The starting design is an 82-residue minibinder whose three helices sit against a ribosomal subunit interface protein from the Parcubacteria group. All structures and binding changes here come from computation, not laboratory measurement.

Target: MRVVLKQKNLAFTPAIREYADKKLVTPVRRIVGRGAADELVILEIEIARTTTHQRKGLVYYAEANVSWGKKLIRVEAQDQDIYAAIDALKDELEGRLKSLKEKSVSLNRKRARNAKQIIRQKM

Starting design: MSEEERRLVQRLVFNFYLLVGGPALVLGFSDAEMREVARRYMRRVRRRRPGVVSEEIERAGSELAFELLRALREEQRREEAQ

In silico complex, binder last:
């Protein structure tokens, strides 16, 4: 899995990087799992501070994009704390990835007989 | 290739389908991506059992795996078009 980090008006400090790794990178890697397709997964994480002069409100932005084949999953959040914004991404991202994976397994099972028949025909 | 070797290739390709190829199909992998995952799978299988899986078996497995995924994708497209 390839991880891409992007930032705007906010730097990935060692602390923020470690937090994003624990909350986003590690869980995504676990869900996409072992396999030859792992290298084709791209996780892009963006953090930003909005371009306001105010220090109150939801001034921090976080976004995660997972590219997995033709599927693109995008989640985003804003908060007054960058760590809280990253937390908000985790549950939604995991839920959407798990749902996508479960759907693929279900369809895979339905086609197993046909796959076996094609394998015999082509050799 | 012997009959025993052909049966091995078929078994390897079916295992590929269950573990990697079927999910890749649902996720909408391109032809290039399907070919790459098929090659990576068969290379890994050969590395784990080099006395059983020869270079010829690896190559045949990769090609059949790719052809399988293309055939299944074409069938899926026809079904969706009704």
């Amino acid at each position: 899995m390839r991880v891409v980090l992007k930032q705007k008006n906010l730097a990935f400090t060692p602390a923020i990087r470690e937090y994003a790794d624990k909350k986003l990178v590690t869980p995504v890697r676990r869900i996409v799992g072992r396999g030859a397709a792992d290298e084709l997964v791209i996780l892009e994480i963006e953090i930003a501070r909005t371009t306001t002069h105010q220090r109150k409100g939801l001034v921090y932005y976080a976004e995660a994009n997972v590219s997995w084949g033709k599927k693109l999953i995008r989640v985003e959040a804003q908060d007054q704390d960058i760590y809280a914004a990253i937390d908000a991404l985790k549950d939604e991202l995991e839920g959407r990835l798990k749902s996508l994976k479960e759907k693929s397994v279900s369809l895979n099972r339905k086609r197993a007989r046909n796959a076996k028949q094609i394998i015999r025909q082509k050799m | 290739m012997s009959e025993e070797e052909r049966r091995l290739v078929q078994r390897l390709v079916f295992n590929f389908y269950l573990l990697v190829g079927g999910p890749a199909l649902v996720l909408g992998f391109s032809d290039a991506e399907m070919r790459e995952v098929a090659r990576r799978y068969m290379r890994r299988v050969r590395r784990r059992r080099p006395g059983v899986v020869s270079e010829e078996i690896e190559r045949a497995g990769s090609e059949l795996a790719f052809e399988l995924l293309r055939a299944l994708r074409e069938e899926q497209r026809r079904e969706e078009a009704q």

Binder helices 1 and 3 lie along the target's C-terminal helix, around Ala115, Ile118 and Ile119. The tip of helix 1 and the following loop meet target Trp68, while helix 2 faces target Ala36 to Leu40. Each mutant is built on, and compared with, the best design so far, the incumbent.

## Mutant 1

Problem: In helix 1, Leu19 has no steady contact and Pro23 grazes target Ser104 and Asn108. Does p.Leu19Arg + p.Pro23Phe strengthen, weaken or preserve binding?

Solution: It strengthens it greatly, by this estimate, and becomes the incumbent. Phe23 packs against target Leu100, Lys101 and Ser104, its backbone hydrogen-bonding to Ser104; Arg19 only brushes target Arg34 and Ala37. Added packing and relief from proline's helical strain may help, though neither substitution is tested alone.

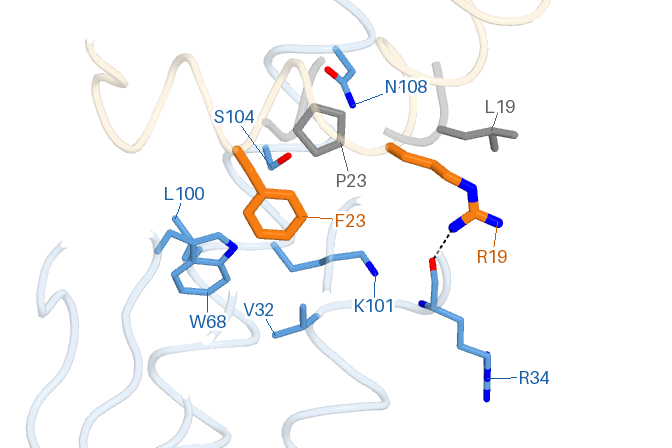
Substitutions p.Leu19Arg + p.Pro23Phe near target Arg34, Leu100 and Ser104, with old side chains gray, new ones orange and target residues blue. In every panel, a dashed line is a polar contact in that particular model; only those that persist from model to model count as bonds in the text.

## Mutant 2

Problem: Tyr17 in helix 1 packs along target Asn108 to Ala115 and hydrogen-bonds to the Asn108 and Ala112 backbone. Is the target bound less tightly after p.Tyr17Phe?

Solution: No, about equally tightly, in the prediction; the incumbent stays. Phe17 loses those bonds but keeps the packing, suggesting the hydroxyl is dispensable.

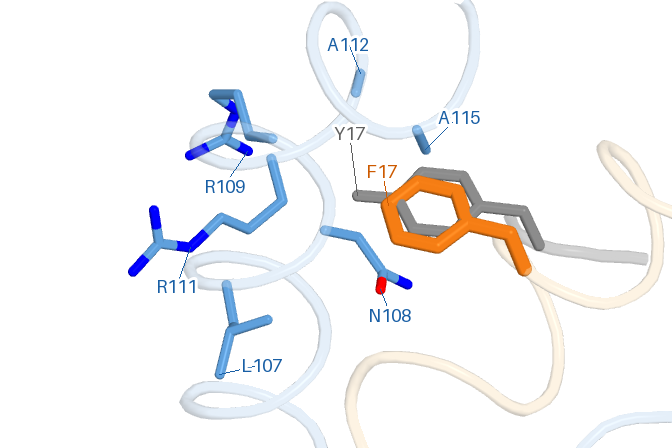
Substitution p.Tyr17Phe beside target Asn108, Arg111 and Ala112.

## Mutant 3

Problem: Arg6, early in helix 1, rests on target Met123. Would ordering p.Arg6Lys give a better binder?

Solution: No, a predicted equivalent, which is not kept. Lysine, also long and positive, makes the same contact.

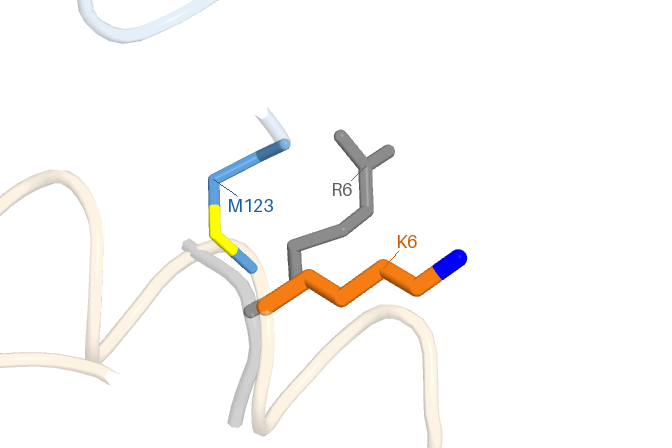
Substitution p.Arg6Lys beside target Met123.

## Mutant 4

Problem: Tyr17 lies against target Asn108 to Ala115; loop residue Gly28 has no steady contact. Is binding lost with p.Tyr17Phe + p.Gly28Asp?

Solution: Yes, predicted binding declines sharply; the incumbent stays. Phe17 slips off target Asn108, and Asp28 skims target Lys70. Since Phe17 alone is tolerated, suspicion falls on Asp28.

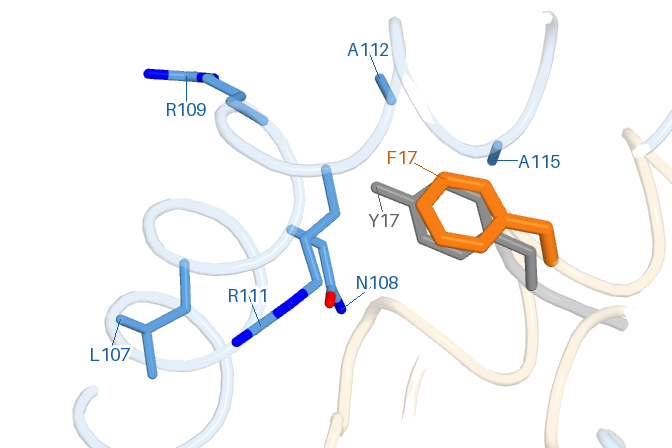
Substitution p.Tyr17Phe near target Arg111, Ala112 and Ala115.

## Mutant 5

Problem: Late in helix 1, Gly22's backbone hydrogen-bonds to target Asn108, and Val26 touches target Leu100 and Lys103. Would you expect p.Gly22Ala + p.Val26Leu to destabilise the complex?

Solution: Yes, it is likely destabilised, so both are dropped. Ala22 loses the bond, and Leu26 trades target Leu100 for Ser104. Either larger side chain may crowd this close approach.

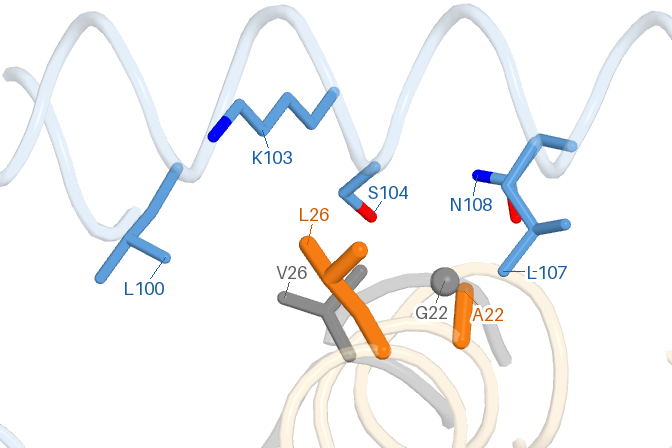
Substitutions p.Gly22Ala + p.Val26Leu near target Leu100, Ser104 and Asn108.

## Mutant 6

Problem: In helix 1, Tyr17 bonds to the target's backbone and Leu25 touches target Leu107. Is p.Tyr17Phe + p.Leu25Phe predicted to strengthen or weaken binding?

Solution: It is predicted to weaken it; the incumbent stays. Phe17 again leaves target Asn108, while Phe25 moves to target Trp68, Leu72 and Leu100. Binder Leu27 loses Trp68, so the new ring may displace useful packing.

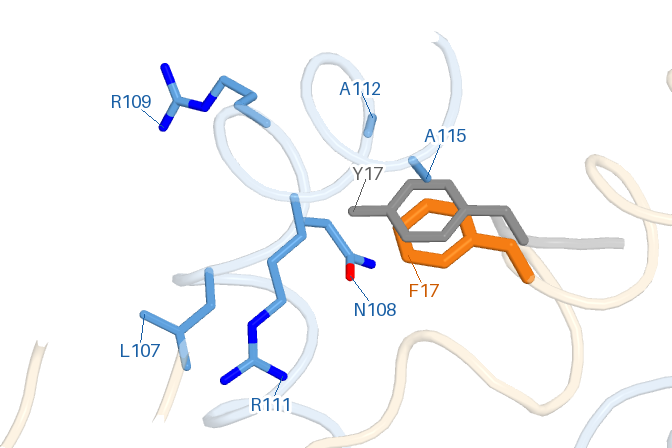
Substitution p.Tyr17Phe near target Asn108, Arg111 and Ala115.

## Mutant 7

Problem: In helix 3, Leu72 packs against target Arg111, Ala115 and Ile118; Glu75 pairs with Arg111 and hydrogen-bonds to target Asn114. What does p.Leu72Phe + p.Glu75Arg do to binding?

Solution: It weakens it, by this estimate, and is dropped. Phe72 keeps leucine's partners, adding Asn114, but Arg75 loses both polar links. Reversing the charge near a target arginine is a plausible cause.

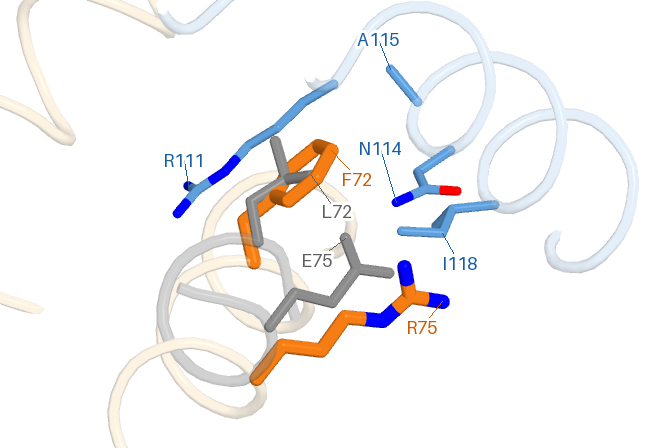
Substitutions p.Leu72Phe + p.Glu75Arg near target Arg111, Asn114 and Ile118.

## Mutant 8

Problem: Arg44 in helix 2 forms salt bridges with target Asp38 and Glu39; Leu68 in helix 3 touches target Ala115, Ile118 and Ile119. Does p.Arg44Gln + p.Leu68Ile loosen the grip?

Solution: No, the modelled grip is about equally tight; the incumbent stays. Gln44 rests on target Ala36 and Glu39, and Ile68 keeps both isoleucines. These salt bridges appear expendable.

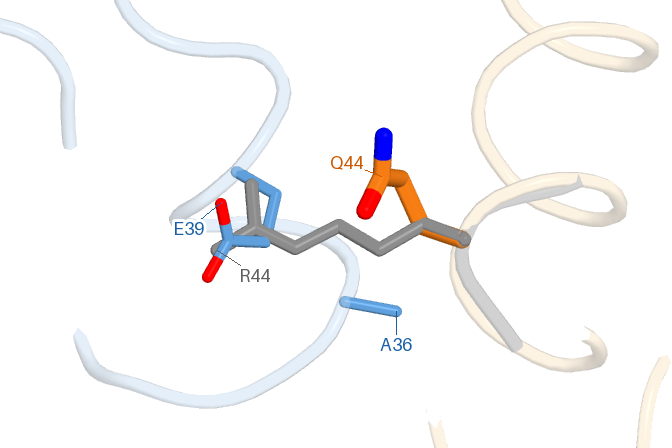
Substitution p.Arg44Gln near target Ala36 and Glu39, with the old binder laid onto the new pose.

## Mutant 9

Problem: Val26 touches target Leu100 and Lys103, while Glu67 in helix 3 grazes target Lys122. Would ordering p.Val26Lys + p.Glu67Arg give a better binder?

Solution: No, a far worse one is predicted, and both are dropped. Lys26 meets target Leu100 and Ser104; Arg67 hydrogen-bonds to target Lys122's backbone but sits near its positive charge. Repulsion from this lysine-rich helix could involve either substitution.

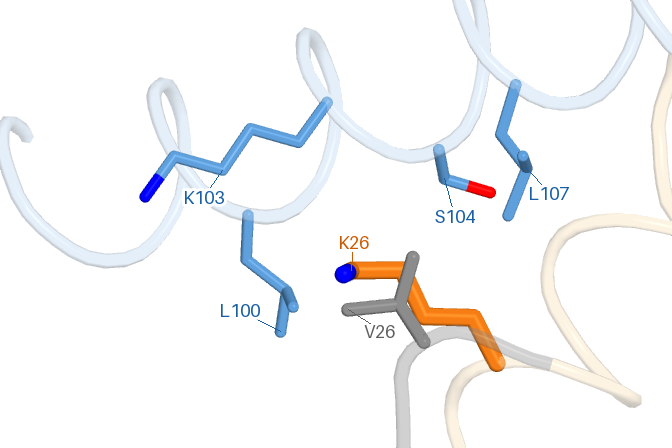
Substitution p.Val26Lys near target Leu100, Lys103 and Ser104.

## Mutant 10

Problem: In helix 1, Val20 touches target Ala37 and Gly21 skims target Asn108. Is binding lost with p.Val20Glu + p.Gly21Tyr?

Solution: Yes, computed binding declines; the incumbent stays. Glu20 hydrogen-bonds to the backbone of target Ala36 and Ala37, and Tyr21 packs against target Asn108 and Arg111. However, binder Phe23 and Leu27 lose target Leu100, perhaps because added bulk shifts the helix.

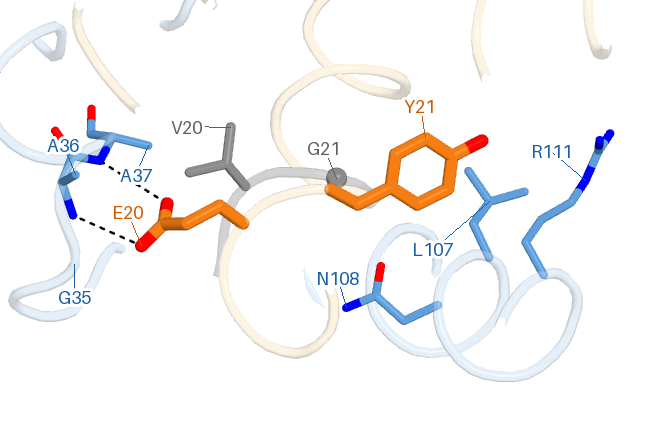
Substitutions p.Val20Glu + p.Gly21Tyr near target Ala36, Ala37 and Asn108.

## Mutant 11

Problem: Gly28, just after helix 1, has no steady target contact. Would you expect p.Gly28Asp alone to destabilise the complex?

Solution: Yes, it is likely destabilised severely; glycine stays. Asp28 touches target Lys70, but binder Phe23 loses target Leu100 and its bond to Ser104. The turn may need a backbone shape that glycine adopts more easily.

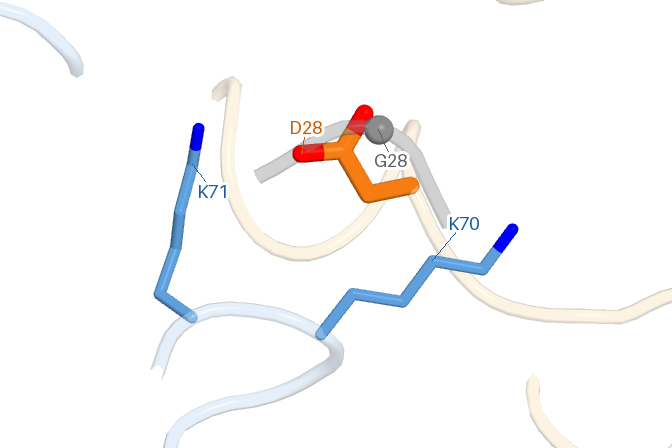
Substitution p.Gly28Asp beside target Lys70 and Lys71.

## Mutant 12

Problem: Phe14 in helix 1 lies on target Lys116 and Ile119, and loop residue Phe29 on target Trp68. Is p.Phe14Tyr + p.Phe29Trp predicted to strengthen or weaken binding?

Solution: Neither; predicted binding stays about the same, and the incumbent remains. Tyr14 keeps its partners, while Trp29 adds target Leu40, Gly69 and a bond to Trp68's backbone. Both sites seem to accommodate another aromatic.

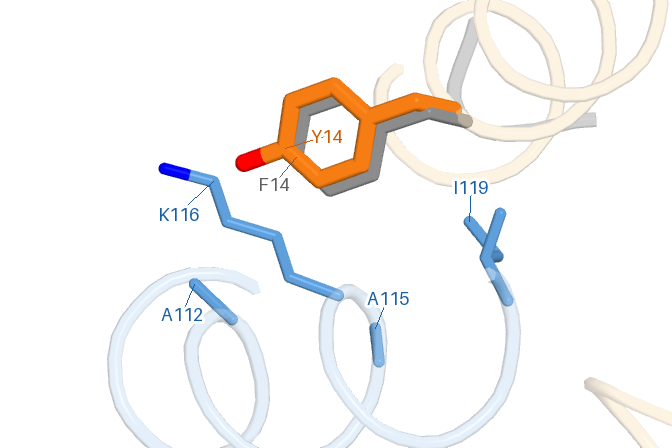
Substitution p.Phe14Tyr beside target Lys116 and Ile119.

## Mutant 13

Problem: Glu79, late in helix 3, forms salt bridges with target Lys110 and Arg111. Does p.Glu79Ser strengthen, weaken or preserve binding?

Solution: It weakens it, by this estimate; glutamate stays. Short, neutral Ser79 makes no steady contact, so the lost attraction probably matters.

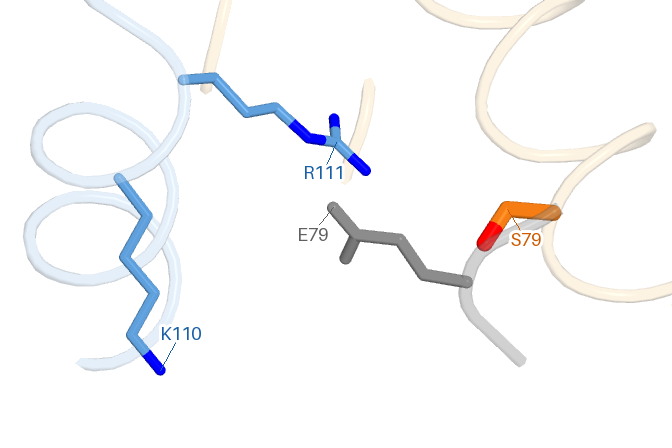
Substitution p.Glu79Ser near target Lys110 and Arg111.

## Mutant 14

Problem: In helix 1, Leu18's backbone hydrogen-bonds to target Asn108, which Gly21 grazes. Is the target bound less tightly after p.Leu18Asn + p.Gly21Thr?

Solution: No, about equally tightly, as modelled; neither is kept. Both contacts persist, presumably because the backbone bond needs no particular side chain and threonine still fits.

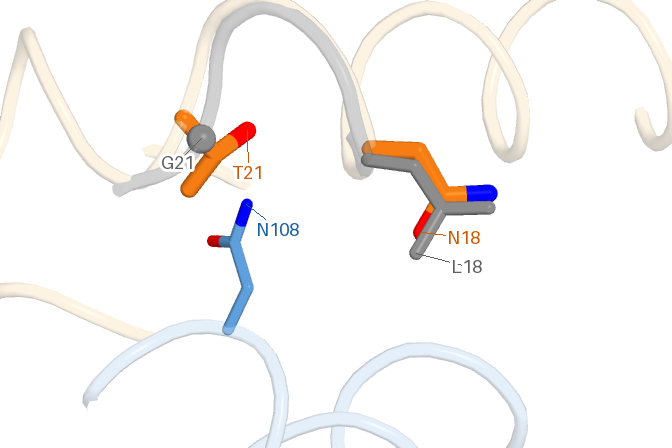
Substitutions p.Leu18Asn + p.Gly21Thr beside target Asn108.

## Mutant 15

Problem: Glu36 in helix 2 brushes target Leu40. Would ordering p.Glu36Arg give a better binder?

Solution: Yes, a better binder is predicted, and it becomes the incumbent. Arg36 packs against Leu40, forms a salt bridge with target Glu39 and hydrogen-bonds to its backbone. Offering this acid an opposite charge likely explains the gain.

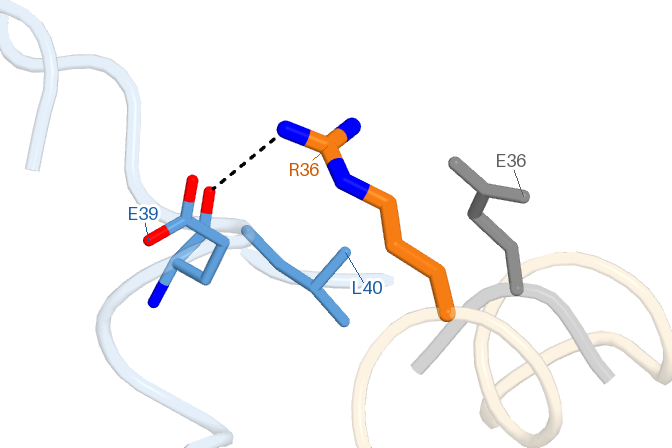
Substitution p.Glu36Arg beside target Glu39 and Leu40.

## Mutant 16

Problem: In the loop, Gly28 now skims target Lys70, and Phe29 touches target Ala37, Leu40 and Gly69. Is binding lost with p.Gly28Asp + p.Phe29Tyr?

Solution: Yes, predicted binding falls steeply; the incumbent stays. Asp28 still skims Lys70, Tyr29 retains only Leu40, and binder Leu27 loses its backbone bond to Lys70. Given its earlier effect alone, Asp28 could account for this.

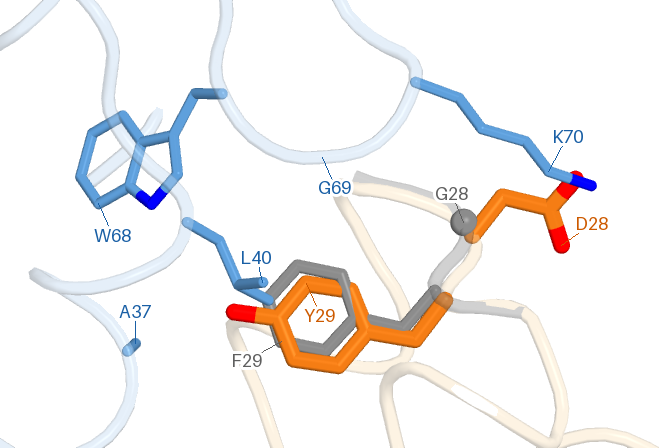
Substitutions p.Gly28Asp + p.Phe29Tyr near target Leu40, Gly69 and Lys70.

## Mutant 17

Problem: Leu64 in helix 3 packs against target Lys122 and Met123. Would you expect p.Leu64Phe to destabilise the complex?

Solution: No, stability likely stays about the same, and leucine is retained. Phe64 keeps both partners, suggesting either hydrophobic side chain serves.

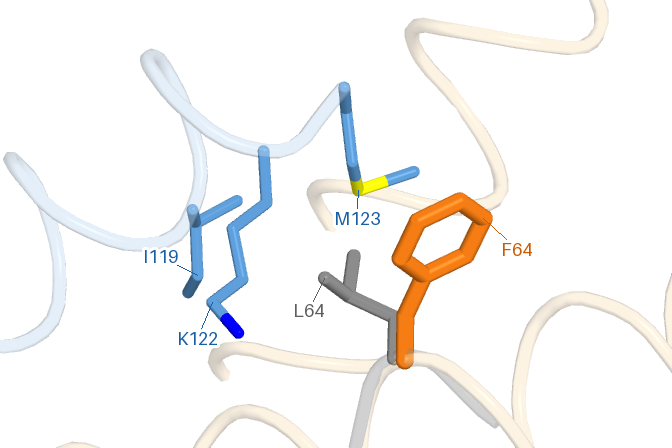
Substitution p.Leu64Phe beside target Lys122 and Met123.

## What the target wants

The best design is mutant 15, carrying p.Leu19Arg + p.Pro23Phe + p.Glu36Arg. Its interface is confidently modelled, and its predicted binding far exceeds the start's.

Final design: MSEEERRLVQRLVFNFYLRVGGFALVLGFSDAEMRRVARRYMRRVRRRRPGVVSEEIERAGSELAFELLRALREEQRREEAQ

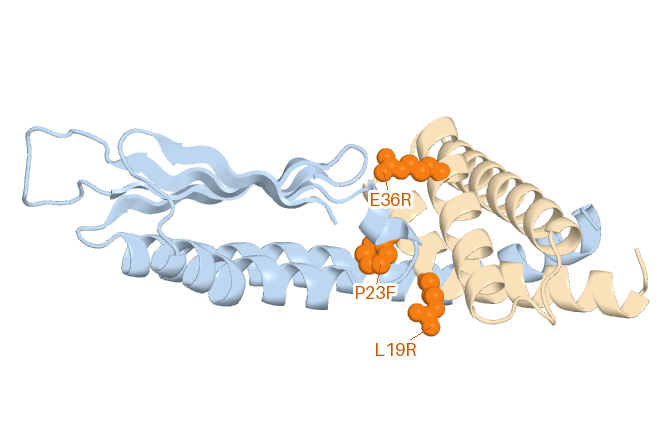
The final complex, with target pale blue, binder pale orange and side chains that differ from the start as orange spheres.

The predictions favor hydrophobic cover along the target's C-terminal helix: aromatics at binder positions 14 and 17, with nonpolar residues at 64, 68 and 72. Binder Phe23, introduced alongside Arg19, joins Leu27 and Phe29 in covering the region around target Trp68, Leu100 and Leu40.

They also favor complementary charges: binder Arg36 facing target Glu39, and binder Glu79, probably with Glu75, near target Arg111.

Keep glycine at binder position 28, where aspartate fares badly in every mutant carrying it. On the less certain evidence of paired substitutions, avoid extra bulk at binder positions 22, 25 and 26, the Glu20 and Tyr21 combination, and new positive charges facing the target's basic helix.